The target is the chaperone NapD from Rhodocyclales.

Target sequence: MNTTASEAISISSLIVGAQPAKAAAVRASLGTLAGVEVHAVTEDGRMIVTVEAASDDATVQAFETIRRLPGVLSAAMVYHRYESDPDGEV

Starting minibinder sequence: GYYQVFLLAEGFDGTVRAERKGNTLTFIATDKEDRTLRAVIDLKKGKIDSVSTENATITIMQRSDNFAILRVTDDKDPDRIIDFFILVYRRPQ

Structure prediction before any mutation:
């Protein structure tokens, strides 16, 4: 049996688009959300964001919270996700 | 390494497939106009090895070891811009 707390973590990504004048404020707001990390910010206010959550339902709720943040214009869809095995070299 | 690799896009209306051979992961994104992006990821190092296009021009907007932001354009259709975002995320164990 391989069920642990770390195996319950759901990791998703989205592109958050913000009004350029509000991009710093949006990034700061994202930083207050548990499990949310900003990985890159473009000069025109788009951000690569990950969401770590305990379930798919919690992930959806995080996406909805992000979409409602003041200054957020858009959240782009993930087209493909690939998960490697843990240390899966052979 | 334990990684999740994300391909995200804006302005893209096609399909994405992934192929894995050993530690090499390749995403192939093809739009309805047969323009492609090919991204090759090294799953051992957790890094983006290369990106290339077919039937289009690629501009690397930003990159790091673990992410890339790419703009794909076509001289024949200059109003059609696709932005691709690739993230290699190291999964906590």

All structures here are computed models, and every effect on binding is predicted from them rather than measured.

## Step 1: F6I

Q: Phe6, on the binder's first strand, rests against target Ile11, Ser12, Ser13 and Arg81. What does F6I do?

A: Predicted affinity is much lower, and the starting design remains the current lead. The variant cannot be placed reliably, so its contacts are unknown. A short, branched side chain probably cannot cover the surface the ring spans.

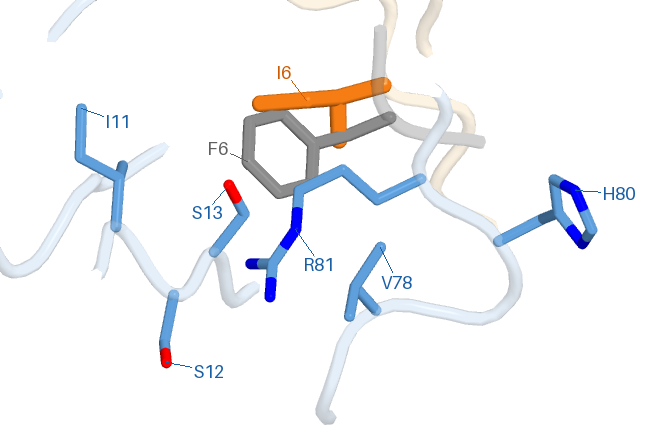
F6I near target Ile11, Ser12, Ser13 and Arg81, with the old side chain gray, the new one orange and target residues blue. The close-ups each come from a single predicted structure, whose polar contacts are dashed; some don't hold up in repeat predictions, and the text doesn't count them.

## Step 2: R71F and Y89W

Q: Binder Arg71, on strand 7, sits near the similarly charged target Arg46, while binder Tyr89, on strand 8, touches target Ile11, His39 and Thr50. How do R71F and Y89W fare together?

A: The pair scores far below the current lead and is dropped. No trustworthy binding arrangement emerges. Tryptophan may be too bulky, but either swap could be responsible.

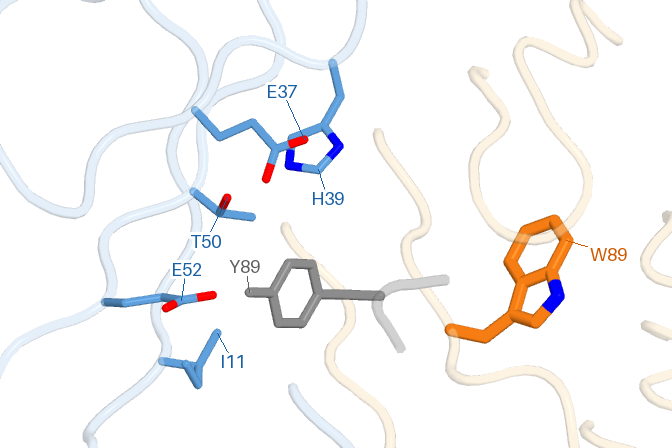
Y89W, overlaid on the earlier design's pose, near target Ile11, His39 and Thr50.

## Step 3: Q4I

Q: Gln4, on binder strand 1, touches target Ile11 and hydrogen-bonds to target Glu83. What follows from Q4I?

A: The modelled interface improves, and the swap is kept. Ile4 gives up the hydrogen bond but lies against target Ile11, Arg81 and Glu83. Isoleucine favors strands and likely suits both Ile11 and the carbon stems of the charged residues.

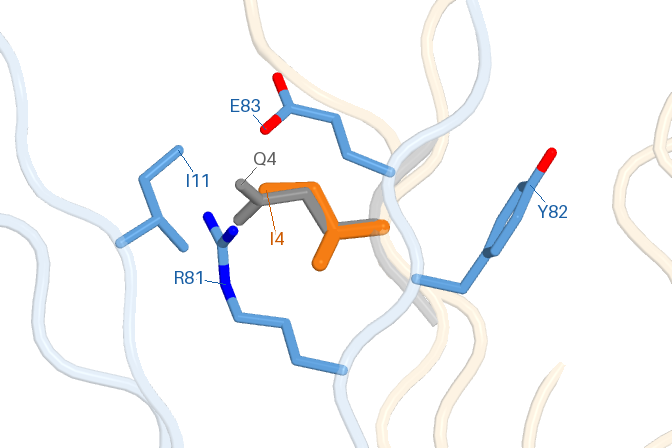
Q4I beside target Ile11, Arg81 and Glu83.

## Step 4: L7Y

Q: Leu7, on the same strand, forms backbone hydrogen bonds with target Tyr79 and His80. How does L7Y compare?

A: It is predicted to impair binding, so Leu7 stays. Tyr7 keeps those bonds and leans on His80, but binder Leu8 loses target Ser13 and Leu14, and binder Ala9 loses Tyr79. Accommodating the ring may unsettle the neighboring stretch of strand.

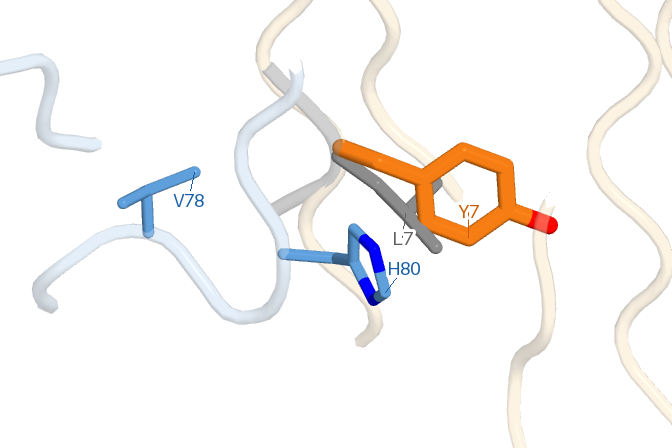
L7Y beside target Val78 and His80.

## Step 5: L25M

Q: Leu25, on binder strand 3, meets the ring of target Tyr82. What is the effect of L25M?

A: Predicted affinity is essentially unchanged, and Leu25 stays. Met25 also meets Tyr82, although binder Arg20 no longer lies against that ring. Either hydrophobic side chain seems adequate.

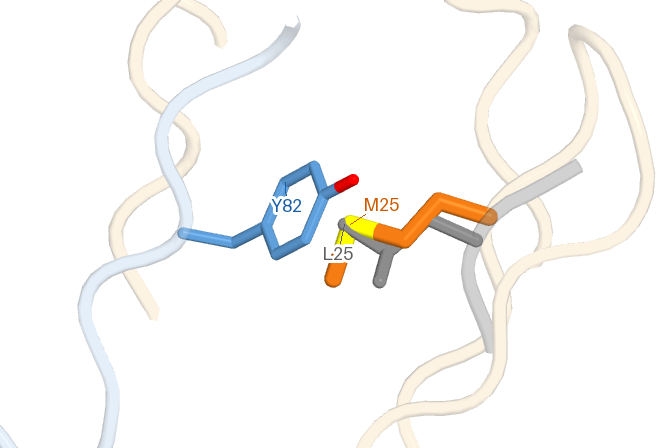
L25M next to target Tyr82.

## Step 6: L87A

Q: Leu87, on binder strand 8, sits against target His39 and Ile48. What happens with L87A?

A: The modelled interface deteriorates sharply, and the swap is rejected. Ala87 only grazes Ile48, and the binder shifts, its Tyr3 backbone pairing with target Glu83 instead of Ser84. Leucine probably supplies hydrophobic bulk that holds the binder in position.

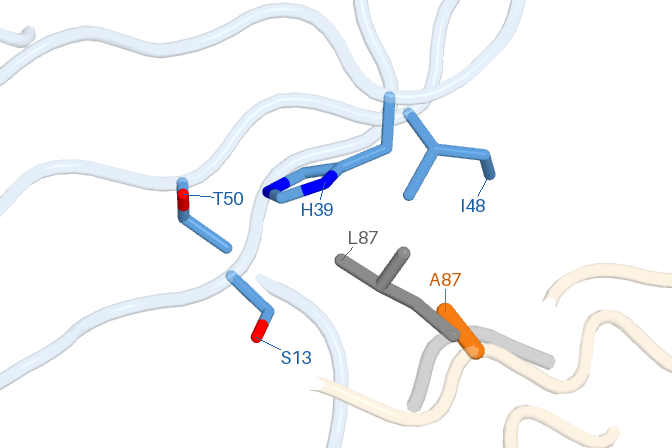
L87A near target His39 and Ile48.

## Step 7: F67I

Q: Phe67, on binder strand 7, contacts target Ala40 and Ile48. Where does F67I leave the design?

A: It scores above the current lead and takes its place. Ile67 contacts target His39 and Ala40, while binder Ala9 parts from target Tyr79. The compact, strand-favoring side chain may fit this patch more comfortably than a ring.

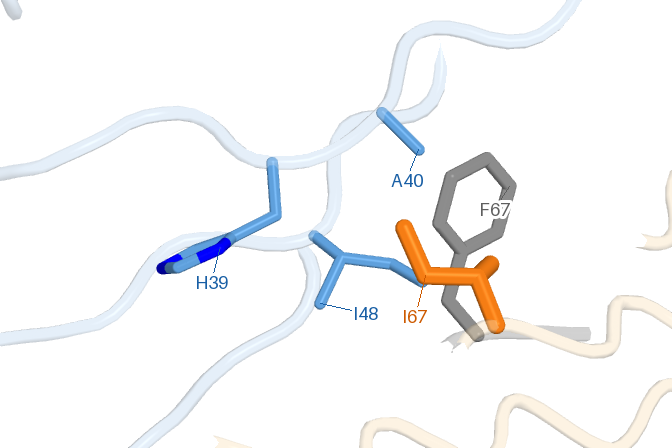
F67I beside target His39, Ala40 and Ile48.

## Step 8: Y2P and L8Y

Q: Binder Tyr2, in the opening loop, touches target Asp85 and Pro86, and binder Leu8, on strand 1, touches target Ser13, Leu14, Ile15 and Val78. What comes of combining Y2P and L8Y?

A: The pair is computed to be favorable, and both are carried forward. Pro2 merely brushes target Ser84, while Tyr8 covers target Ile15, Ala76 and Val78. Binder Leu7 gains contact with target His80, and binder Pro92 with target Glu52. Binder Phe27 leaves His80, and target Tyr79 loses its contacts with binder Leu7 and Phe12. Tyr8's broad ring plausibly suits its nonpolar patch, but neither swap can take sole credit.

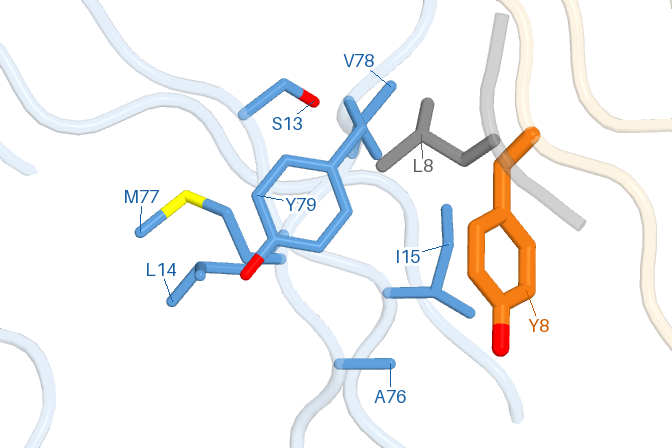
L8Y among target Ser13, Ile15, Ala76 and Val78.

## Step 9: Y3T and Y8L

Q: On binder strand 1, Tyr3 hydrogen-bonds through its backbone to target Ser84, and Tyr8 covers target Ile15, Ala76 and Val78. What do Y3T and Y8L do?

A: Predicted affinity is far lower, so neither is kept. Thr3 preserves the backbone bonds and Leu8 regains its earlier contacts. Elsewhere, the losses include binder Arg91's salt bridge to target Glu83 and binder Tyr89's contact with target Thr50. This fits a preference for tyrosine at position 8, though Y3T could also be to blame.

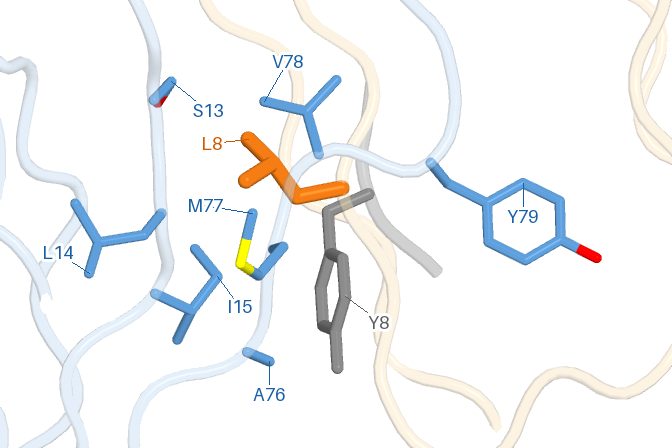
Y8L among target Ser13, Leu14, Ile15 and Val78.

## Step 10: I4D and F85N

Q: Binder Ile4 now touches target Ile11 and Glu83, and binder Phe85, on strand 8, lies over target Ile15, Arg46 and Ile48. How does the design respond to I4D with F85N?

A: The pair is computed to be strongly unfavorable and is discarded. Asp4 forms a salt bridge with target Arg81 but sits near the negative Glu83, and Asn85 retains only Ile15. Binder Arg91's bridge to Glu83 also disappears. Charge repulsion and lost hydrophobic cover may both contribute.

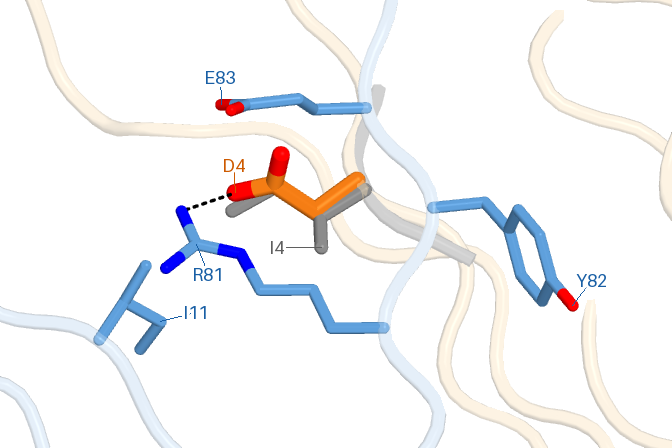
I4D beside target Ile11, Arg81 and Glu83.

## Step 11: G1A

Q: Gly1, at the binder's tip, hydrogen-bonds through its backbone to target Ser84 and Asp85. Does G1A matter?

A: It scores about level with the current lead and is not adopted. Ala1 has no lasting target contact, while binder Tyr89 gains a hydrogen bond to target Glu52. The terminal bonds may be worth little, or the new one may compensate.

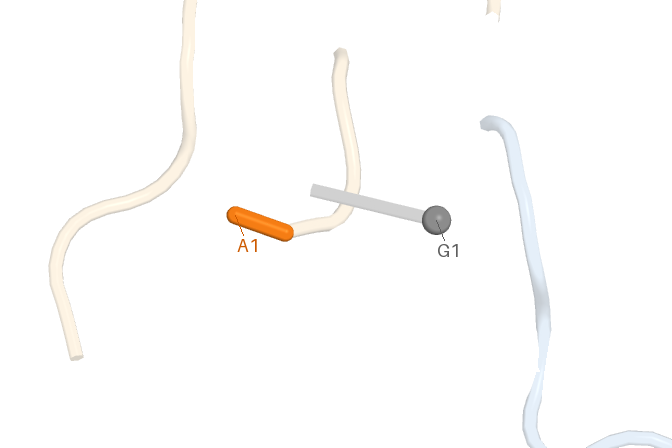
G1A, with the old binder overlaid on the new pose and no target residue near enough to draw.

## Step 12: L7V

Q: Binder Leu7 now both rests on target His80 and pairs with its backbone. What does L7V bring?

A: The swap is computed to be neutral, and Leu7 stays. Val7 keeps the backbone pairing without the packing, and binder Arg20 loses its hydrogen bond to target Tyr82. Taken with L7Y, this suggests the position works mainly through its backbone and prefers a modest side chain.

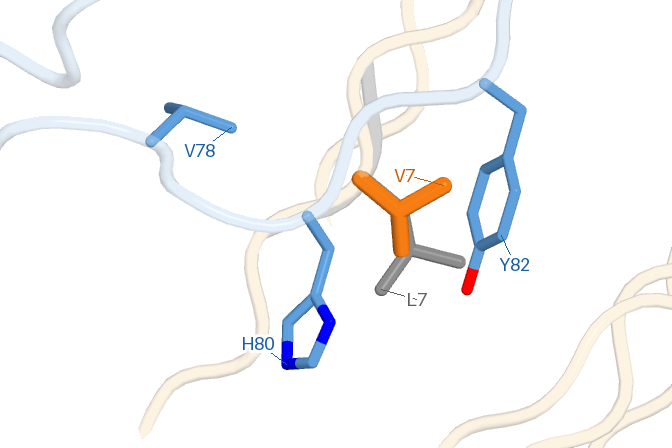
L7V near target Val78, His80 and Tyr82.

## Step 13: P2Q

Q: Pro2, in the binder's opening loop, makes glancing contact with target Ser84. How does P2Q fare?

A: Predicted binding hardly moves, so Pro2 remains. Gln2 only skims target Ser84 and Asp85, suggesting that neither side chain contributes much.

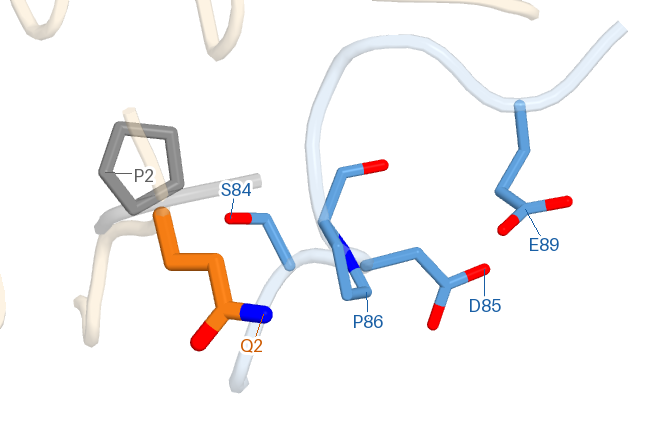
P2Q near target Ser84, Asp85 and Pro86.

## Step 14: L43F

Q: Leu43, in a binder loop, just reaches target Tyr82. What results from L43F?

A: Predicted affinity is about the same, and the swap is left out. Phe43 lies against target Tyr82, Glu83 and Ser84, but binder Arg20 loses its hydrogen bond to Tyr82. Gain and loss may cancel.

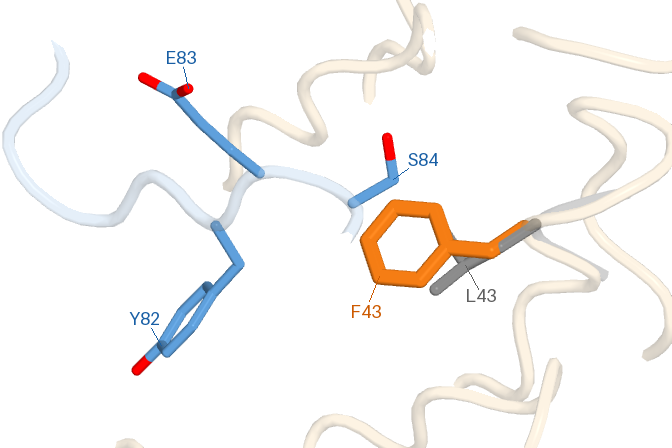
L43F beside target Tyr82, Glu83 and Ser84.

## Step 15: F6Y

Q: Binder Phe6 now sits among target Ile11, Ser12, Ser13, Val78 and Arg81. What does adding a hydroxyl through F6Y do?

A: The modelled interface deteriorates, and Phe6 stays. Tyr6 hydrogen-bonds to the backbone of Ile11 but no longer packs against that residue, while keeping its other neighbors. Burying a hydroxyl may cost more than the bond returns. With F6I, this points to a site suited to a nonpolar ring.

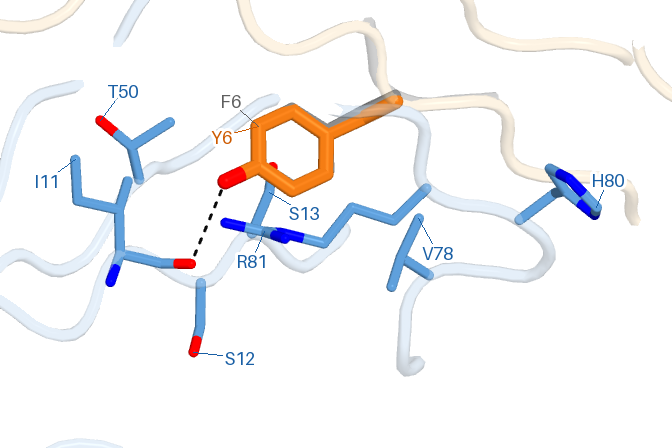
F6Y among target Ile11, Ser12, Ser13, Val78 and Arg81.

## Step 16: G1T

Q: Binder Gly1 still bonds through its backbone to target Ser84 and Asp85. What happens with G1T?

A: It scores on a par with the current lead, so Gly1 remains. Thr1 bonds to Ser84 through both backbone and side chain but loses Asp85. Binder Tyr89 gains a hydrogen bond to target Glu52, and binder Phe6 loses target Ile11. As with alanine, the tip appears tolerant.

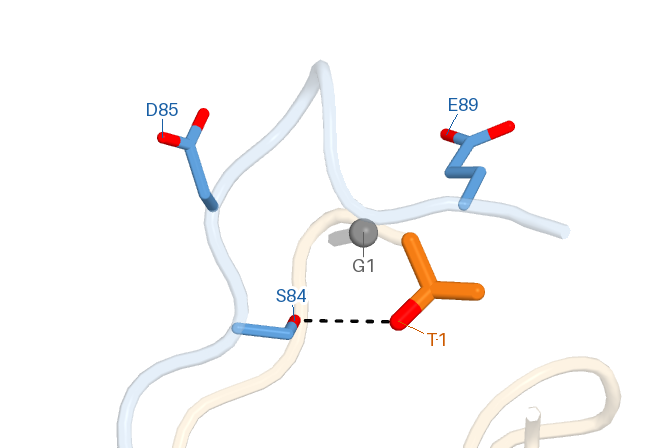
G1T near target Ser84 and Asp85.

## The resulting design

The best design comes from step 8 and carries Y2P, Q4I, L8Y and F67I. It scores far above the start, and its interface is modelled with confidence.

Final sequence: GPYIVFLYAEGFDGTVRAERKGNTLTFIATDKEDRTLRAVIDLKKGKIDSVSTENATITIMQRSDNIAILRVTDDKDPDRIIDFFILVYRRPQ

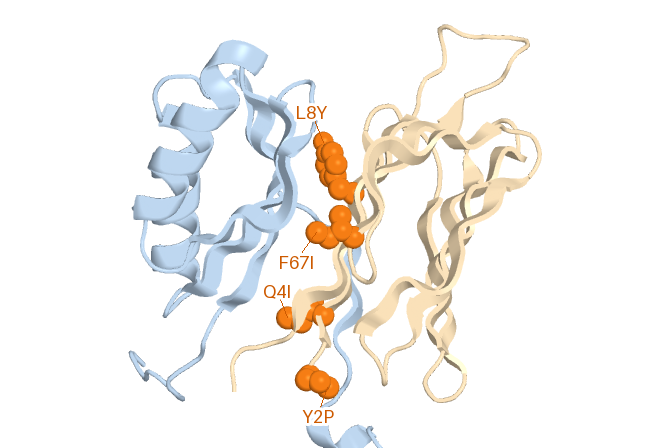
The whole final complex, with the target pale blue, the binder pale orange and side chains that differ from the start as orange spheres.

## What NapD wants from a binder

The predictions favor a first strand whose backbone at binder positions 3, 5 and 7 pairs with target Ser84, Tyr82 and His80. Between these, they favor isoleucine at 4 against target Ile11, phenylalanine at 6 over target Ile11 to Ser13, and probably tyrosine at 8 over target Ile15, Ala76 and Val78.

Around target His39 and Ile48, they favor hydrophobic side chains of suitable size: isoleucine over phenylalanine at binder position 67, and leucine over alanine at 87. Binder Phe85 and Tyr89 look worth keeping, though each is changed only alongside another swap.

The predictions argue against shrinking binder positions 6 or 87, adding a hydroxyl at 6, placing a bulky ring at 7 and, less certainly, putting a negative charge at 4 near target Glu83. Single swaps at binder positions 1, 2, 25 and 43 leave predicted binding about the same, even when they add contacts.